Interviewer: The target is an anti-sigma factor antagonist from Actinoplanes: MRITTRHDDDATRLVLAGDLDMATTAVLDDSVTAVLTTTRPRRLVIDAEGLAFCDSSGIHALMRARDRAQRQGTSFVVANPVGIARRTLEITGLLDVLTTATPPAES

The starting binder is a nanobody, numbered sequentially along its chain: EVQLVESGGGVVQPGGSLRLSCVASRIIDDDSIFAWYRQTPGNQRDWLATILGETSIFYADSVKGRFTVSRDNAKNTVYLQMNSLRPEDTALYYCRDFDSGYWGQGTLVTVSS

The two are predicted to dock like this:
């Protein structure tokens, strides 16, 4: 799992490449922690176009990131899921949950 | 091998309520992911709800506000509370354990006037 971080004025994008499973979820957790504690963007985007595989450990990691962003008032969305990873999100019923941007905190 | 046993199905009048149970043959915990589905003859299984972790429960729009999922880890059981039942809720209801990938055998719910 490799993550490339890109910053815009109001958004941070984490570009995923590889597998998100029990062996690699810490890479995502650490990147999300750094974003939420240091950059504190209005929006956090997980770009999943390069996400090749995601299992139940990966699903938990994505949902943790979403929950942590929401608690801080940061909008969260997963963008561009494809292939097997998309199907995993789809069959769990979580594709729409993860690919619909959460509202940012108003105050 | 994990086995899942759904129960609690039956015949109920429109507007009535039923509580379904899904008992797993494994120890479940807050990291377990379970989901409920239903199927009518000739159709694919429709996703209804997913319970993930302690506080994360997600519902299909067709059942929001009427169905509630809960979990009792001490009993290795996931529940589906169904309220305000309608004839279109008549289906075979399944639970799925996403960590093992197994399905239950299903429990039949019939809502008839």
């Amino acid at each position: 799992m490799r993550i490339t971080t890109r910053h815009d004025d109001d958004a941070t994008r984490l570009v995923l490449a590889g597998d998100l499973d029990m062996a690699t979820t810490a890479v995502l957790d650490d990147s999300v922690t750094a974003v939420l504690t240091t950059t504190r963007p209005r929006r956090l985007v997980i770009d999943a176009e390069g996400l090749a595989f995601c299992d139940s450990s990966g699903i938990h990691a994505l949902m943790r990131a979403r929950d942590r962003a929401q608690r801080q008032g940061t909008s969260f969305v997963v963008a561009n899921p494809v292939g097997i990873a998309r199907r995993t999100l789809e069959i769990t019923g979580l594709l729409d949950v993860l690919t619909t941007a959460t509202p940012p905190a108003e105050s | 091998e994990v086995q899942l046993v759904e129960s609690g199905g039956g015949v109920v009048q429109p507007g009535g309520s039923l509580r379904l149970s899904c008992v797993a043959s494994r120890i479940i915990d807050d990291d377990s992911i379970f989901a409920w589905y239903r199927q009518t003859p000739g159709n694919q299984r429709d996703w209804l709800a997913t319970i993930l972790g302690e506080t994360s429960i997600f519902y299909a729009d067709s059942v929001k506000g009427r169905f509630t999922v809960s979990r009792d880890n001490a009993k290795n059981t996931v529940y589906l509370q169904m309220n305000s039942l309608r004839p279109e809720d008549t289906a075979l209801y399944y639970c799925r354990d996403f960590d093992s990938g197994y399905w239950g055998q299903g429990t039949l719910v019939t809502v008839s006037s």

Designer: Every structure and outcome here is a computed prediction, with no laboratory measurement behind it.

Interviewer: Could the first mutation, p.Asp31Tyr, cost the binder some of its grip?

Designer: No, the predicted grip stays about as before. This CDR1 position hydrogen-bonds to target His60 through its backbone, which tyrosine can do too. The ring also rests against His60, and binder Phe98 gains contacts, but neither brings a clear benefit. The starting design remains the parent, the best so far.

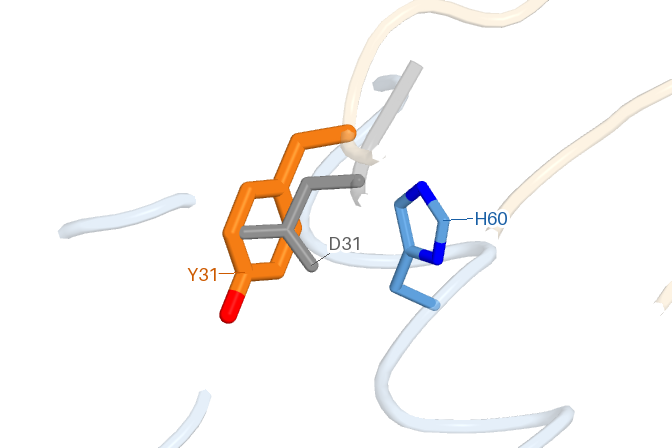
p.Asp31Tyr beside target His60, with the old side chain gray, the new one orange and target residues blue. In every panel, a dashed line is a polar contact in that particular model; some don't hold up in repeat predictions, and the text doesn't count them.

Interviewer: Should I expect p.Phe98Trp with p.Asp99Ala to leave binding intact, or change it?

Designer: Expect a change for the worse, with no reliable placement of the binder. In the parent's CDR3, Phe98 lies against target Ile91 and Thr92, while Asp99 hydrogen-bonds to target Ser56. Tryptophan may be too bulky, and alanine cannot make that side-chain bond. Either could be responsible, and neither is kept.

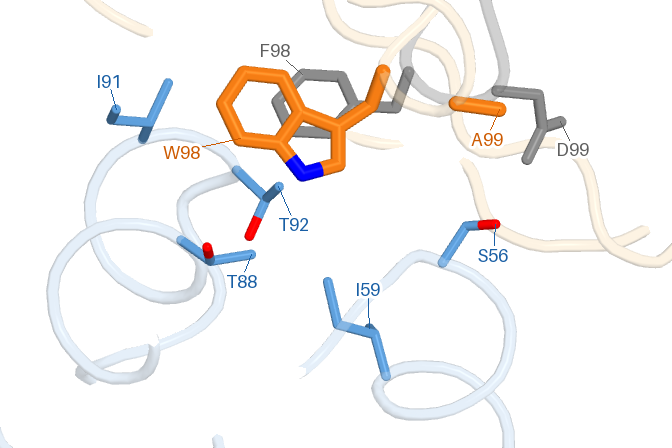
p.Phe98Trp and p.Asp99Ala with target Ser56, Ile91 and Thr92.

Interviewer: Is p.Phe98Ile harmful or helpful?

Designer: Very helpful, according to the prediction. Binder Ile98 keeps the contact with target Thr92 and gives up Ile91, so the contacts alone don't explain the gain. Perhaps a compact, branched side chain fits here more comfortably than a ring. This becomes the parent.

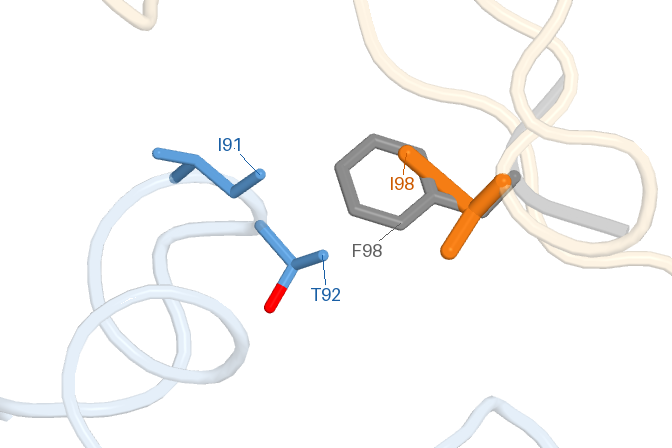
p.Phe98Ile with target Ile91 and Thr92.

Interviewer: Does a variant with p.Thr55Asp, p.Phe58Tyr and p.Gly101Ile outperform the parent?

Designer: Yes, it is predicted to bind better. In CDR2, Tyr58 covers the same hydrophobic patch as phenylalanine, target Met63, Leu94 and Val97. Binder positions 55 and 101 make no steady contact before or after. Elsewhere, binder Leu52 reaches target Leu94, Ile98 meets target Ser56, and Asp99 adds a hydrogen bond to that serine's backbone. No single mutation can take the credit, and all carry forward.

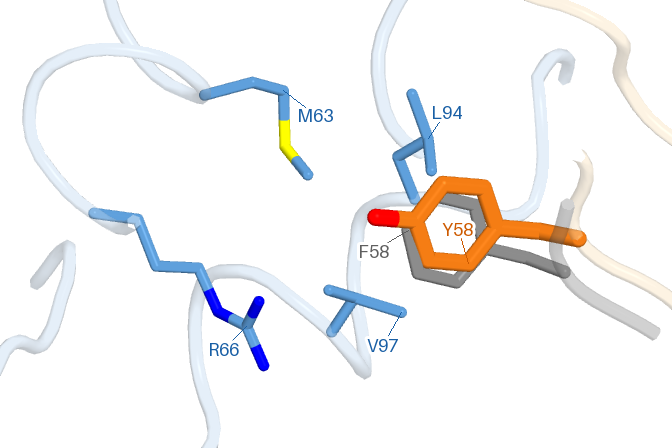
p.Phe58Tyr with target Met63, Arg66, Leu94 and Val97.

Interviewer: Could p.Ile33Met, p.Ile98Leu and p.Ile101Gly together weaken the hold?

Designer: Yes, the modelled hold loosens. In CDR1, Met33 retains isoleucine's contacts with target Ser56, Ile59 and His60, and position 101 stays off the interface. But Leu98 keeps only target Thr92, and binder Asp99 leaves Ser56 to hydrogen-bond with His60. Losing CDR3's attachment to Ser56 plausibly explains the decline. The parent stays.

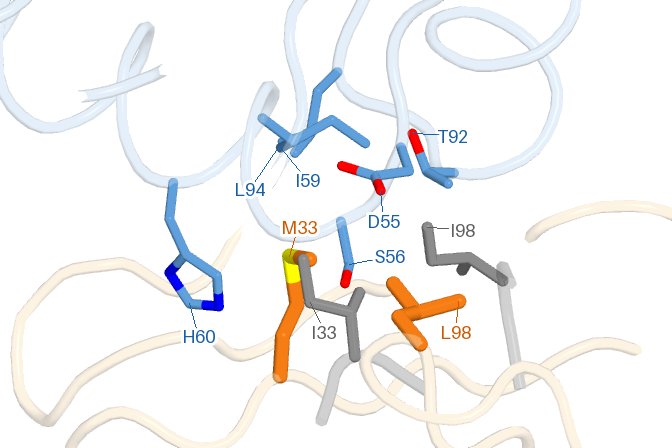
p.Ile33Met and p.Ile98Leu with target Ser56, Ile59, His60 and Thr92.

Interviewer: Should I expect binding to hold up or change with p.Thr50Asp and p.Arg96Tyr?

Designer: Expect it to be much worse, and the binder's position becomes uncertain. The parent's Thr50, in CDR2, hydrogen-bonds to the backbone of target Thr92, while its Arg96, in CDR3, only grazes target Ile91. Aspartate may bring an unwelcome charge beside that backbone, though tyrosine could also be at fault. Both are dropped.

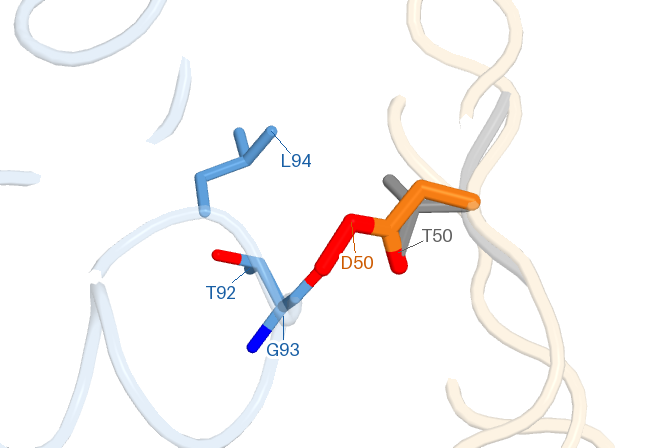
p.Thr50Asp with target Thr92, Gly93 and Leu94.

Interviewer: Do p.Ile33Asn, p.Tyr58Val and p.Ile98Gln harm or help?

Designer: They appear very harmful in the prediction, which yields no dependable binding arrangement. Polar amides replace the isoleucines on either side of the contact with target Ser56, and valine has less reach than tyrosine over target Met63, Leu94 and Val97. The combined loss of nonpolar contact is a likely cause. None is kept.

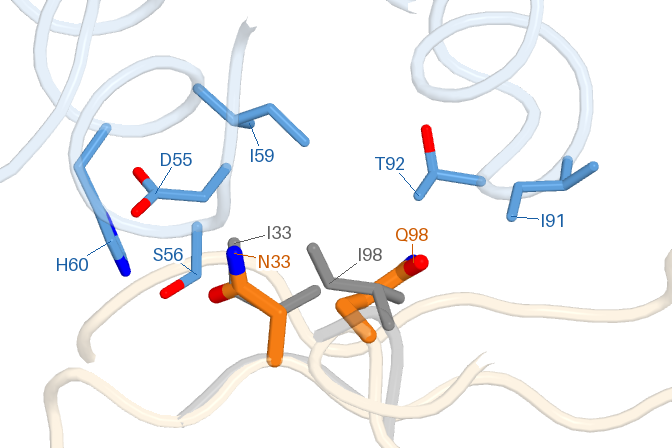
p.Ile98Gln and p.Ile33Asn, laid onto the parent's pose, with target Ser56, Ile59, His60 and Thr92.

Interviewer: Does the p.Leu52Ile variant bind better than the parent?

Designer: No, they are predicted to perform alike. Leu52, in CDR2, touches target Met63 and Leu94, whereas isoleucine holds only Leu94. Its similar size and hydrophobicity may make the swap tolerable. The parent keeps leucine.

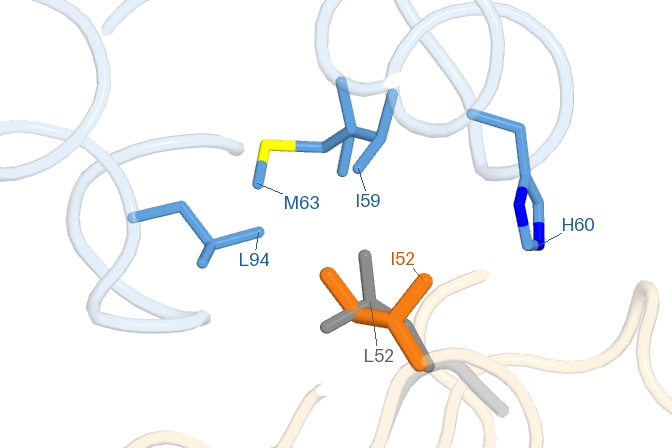
p.Leu52Ile with target Met63 and Leu94.

Interviewer: Could p.Leu52Ile with p.Glu54Asp and p.Tyr58His cost some grip?

Designer: No, the computed grip is much the same. Binder His58 keeps target Leu94 and Val97 but loses Met63, while Ile52 touches Met63 and Leu94 and adds His60. Binder position 54 has no steady contact with either acid. A smaller ring seems acceptable in this company, but the parent is unchanged.

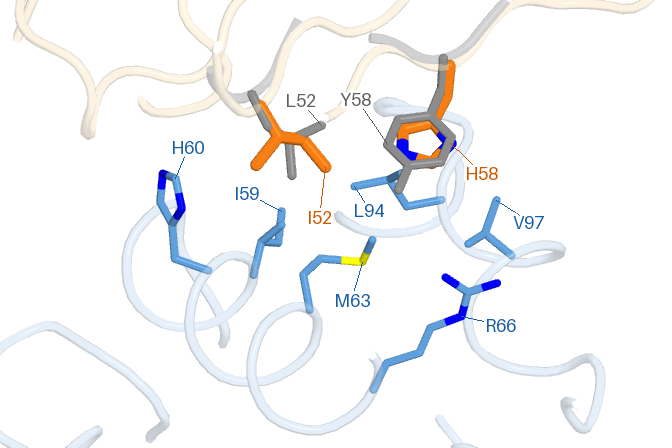
p.Leu52Ile and p.Tyr58His with target His60, Met63, Leu94 and Val97.

Interviewer: Should I expect p.Ile33Gln, p.Thr50His and p.Tyr58Leu to preserve binding or alter it?

Designer: Expect a large change for the worse, with no trustworthy model of the complex. Glutamine puts a polar group where binder Ile33 meets target Ile59. Histidine may crowd the target backbone at Thr92, where threonine hydrogen-bonds, and leucine removes the ring over target Met63, Leu94 and Val97. These effects can't be separated, and the parent stays.

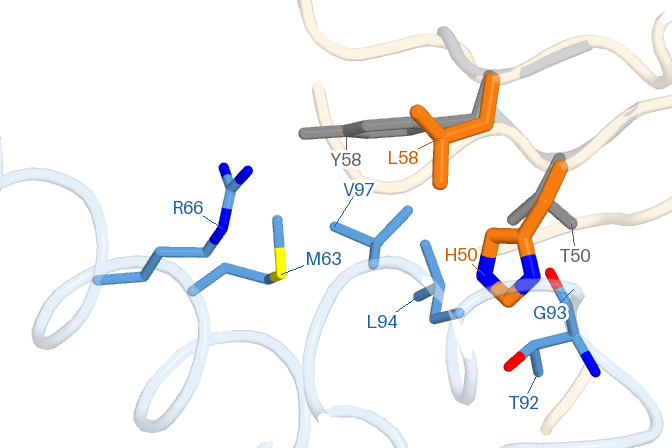
p.Tyr58Leu and p.Thr50His, laid onto the parent's pose, with target Met63, Thr92, Leu94 and Val97.

Interviewer: Is the pairing of p.Ile98Phe and p.Ser100Tyr harmful or helpful?

Designer: Very harmful, as modelled. Binder Phe98 regains target Ile91 and keeps Thr92 but leaves Ser56, and Asp99 loses its bond to that serine's backbone. In the framework, Tyr37 no longer nestles against Ile91, nor Trp47 against Thr92. Binder position 100 makes no steady contact either way. Tyr100 may contribute, but the result agrees with round three's preference for isoleucine at 98, which stays.

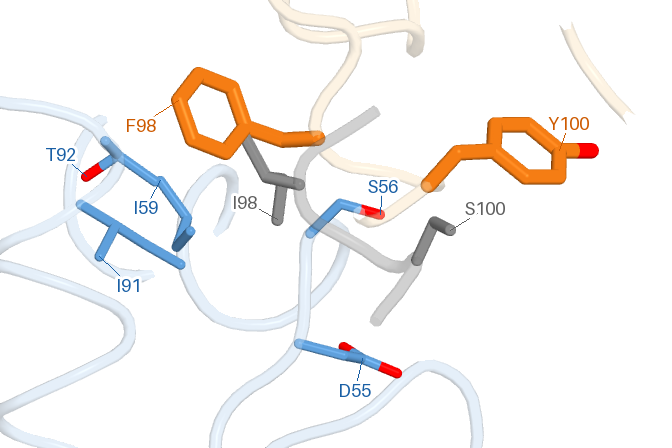
p.Ile98Phe and p.Ser100Tyr with target Ser56, Ile91 and Thr92.

Interviewer: Do p.Leu52Ile and p.Tyr58His, on their own, outperform the parent?

Designer: No, predicted binding is about equal. As in round nine, binder Ile52 spans target His60, Met63 and Leu94, while His58 keeps Leu94 and Val97 without Met63. That suggests the choice of acid at binder position 54 matters little. The parent stands.

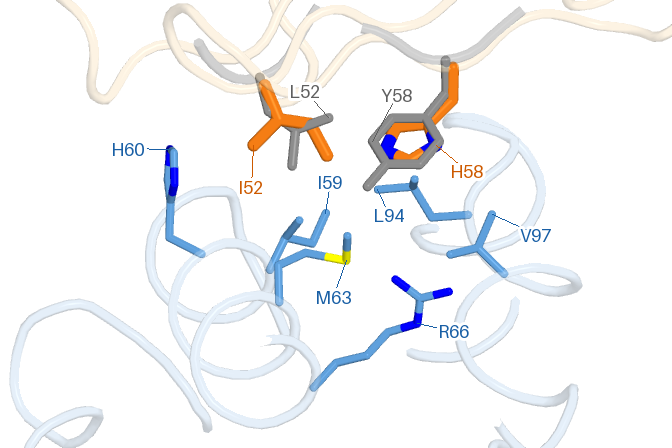
p.Leu52Ile and p.Tyr58His with target His60, Met63, Leu94 and Val97.

Interviewer: Could p.Asp30Gln, p.Ile33Ser and p.Tyr58Thr loosen the grip?

Designer: Yes, it loosens in the prediction. In CDR1, Gln30 loses aspartate's faint contact with target His60, and Ser33 merely brushes Ser56, giving up Ile59 and His60. Binder Thr58 retains only target Leu94, and Asp31 loses its backbone bond to His60. Binder Leu52 reaches Ile59 and binder Asp55 bonds to His60, but these apparently can't make up for the smaller side chains. Nothing carries forward.

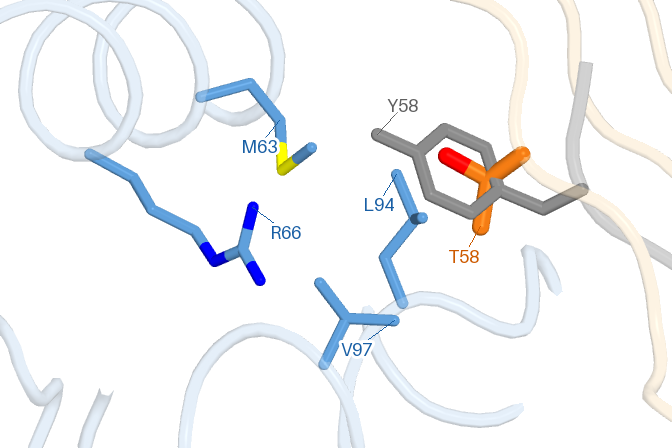
p.Tyr58Thr with target Met63, Leu94 and Val97.

Interviewer: Should I expect p.Thr50Ile, p.Tyr58Ser and p.Arg96Leu to leave binding as it is?

Designer: No, expect it to worsen sharply, leaving the binder's placement in doubt. Isoleucine lacks the hydroxyl for bonding to target Thr92's backbone, and serine is probably too small to cover the patch around target Leu94. Leucine also removes a charge near target Ile91. Any of these could contribute, and the parent stays.

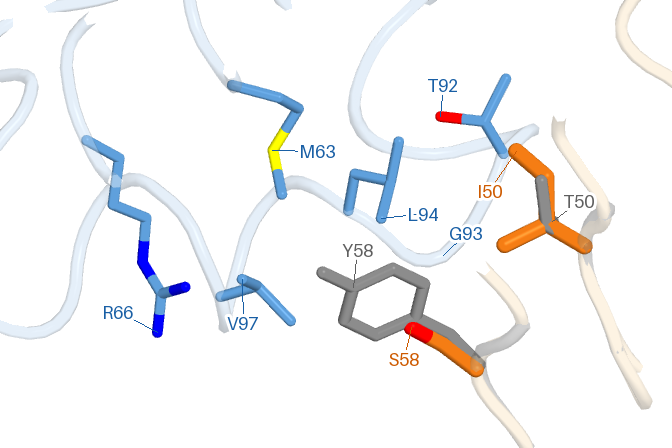
p.Tyr58Ser and p.Thr50Ile, laid onto the parent's pose, with target Met63, Thr92, Leu94 and Val97.

Interviewer: Is p.Leu52Ile with p.Gly53Thr harmful or helpful?

Designer: Helpful, the prediction suggests. Binder Ile52 touches target Met63 and Leu94 just as leucine does, and Thr53 lightly meets target His60, where glycine has no steady contact. Since p.Leu52Ile alone is neutral, the gain points to threonine or to the pairing. So light a contact explains little, but replacing flexible glycine may steady CDR2. This is the new parent.

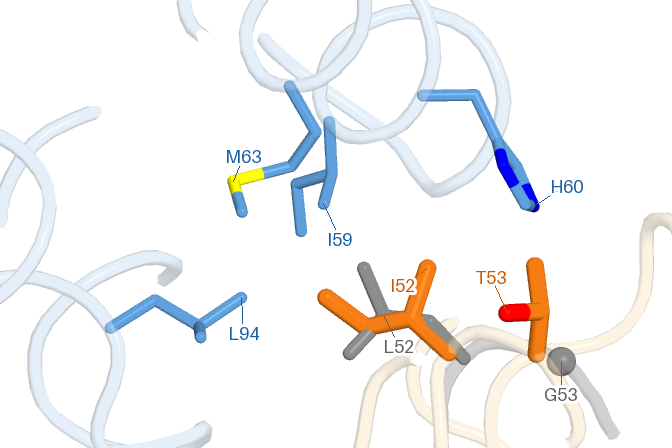
p.Leu52Ile and p.Gly53Thr with target His60, Met63 and Leu94.

Interviewer: Does a variant with p.Ile33Tyr, p.Thr50Ile and p.Ile52Ala outperform that parent?

Designer: No, it is predicted to underperform badly, with no credible docking position. Tyrosine may be too large against target Ser56, Ile59 and His60. Isoleucine again removes the hydroxyl facing target Thr92, and alanine offers little to target Met63 and Leu94. The blame can't be divided, and all are discarded.

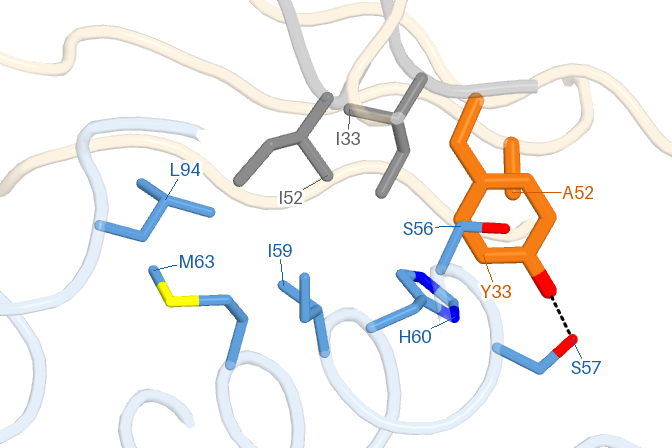
p.Ile33Tyr and p.Ile52Ala with target Ser56, Ile59, His60, Met63 and Leu94.

Interviewer: Could p.Asp30Phe and p.Ile33Thr cost the binder some grip?

Designer: Yes, the predicted grip is far weaker. Binder Phe30 only skims target His60, as aspartate does. Thr33 makes a backbone hydrogen bond to target Ser56 but loses isoleucine's snug fit against Ser56, Ile59 and His60. Binder Ile52 picks up Ile59 and His60, evidently without compensating. I suspect the loss at 33, though Phe30 may share the blame. The parent stays.

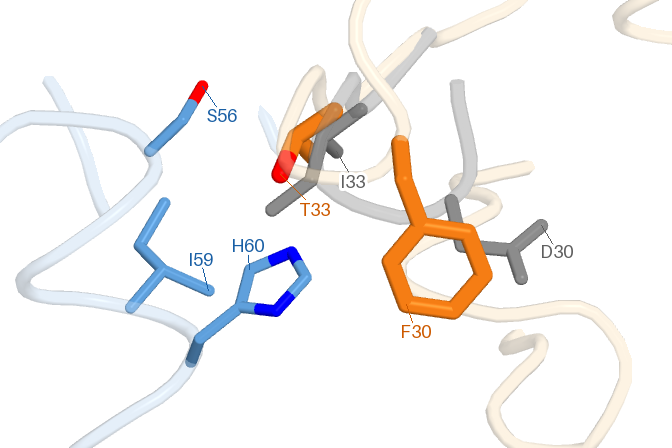
p.Ile33Thr and p.Asp30Phe with target Ser56, Ile59 and His60.

Interviewer: Which design is best overall?

Designer: The one from round fifteen, carrying p.Leu52Ile, p.Gly53Thr, p.Thr55Asp, p.Phe58Tyr, p.Phe98Ile and p.Gly101Ile. It is predicted to bind far better than the start, with a confidently modelled interface. Its sequence is: EVQLVESGGGVVQPGGSLRLSCVASRIIDDDSIFAWYRQTPGNQRDWLATIITEDSIYYADSVKGRFTVSRDNAKNTVYLQMNSLRPEDTALYYCRDIDSIYWGQGTLVTVSS

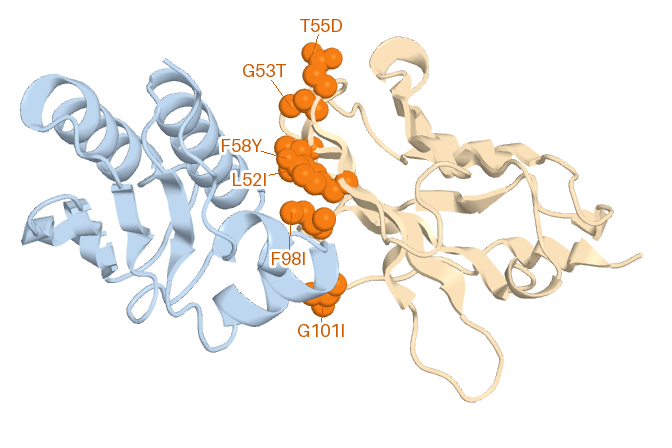
The final complex, with the target pale blue, the binder pale orange and side chains that differ from the start as orange spheres.

Interviewer: What does this target want from a binder?

Designer: The predictions favor well-fitted hydrophobic side chains against its helices. That means isoleucine at binder position 98, beside target Ser56 and Thr92, and at 33, against Ser56, Ile59 and His60. Position 52 takes leucine or isoleucine against Met63 and Leu94, with threonine at 53 favored alongside isoleucine. Position 58 suits an aromatic ring over Met63, Leu94 and Val97, with histidine tolerated next to Ile52.

They also favor keeping the hydrogen bonds from binder Thr50 and Trp47 to target Thr92's backbone, Tyr37 to Ile91's backbone, and the backbone of Asp31 to His60. Binder Asp99 anchors on Ser56, despite lying near the like charge of target Asp55.

They disfavor phenylalanine at binder position 98. Variants that replace Ile33 or Thr50, or remove the ring at 58, also fare worse, though always with other mutations present, so those warnings are less certain.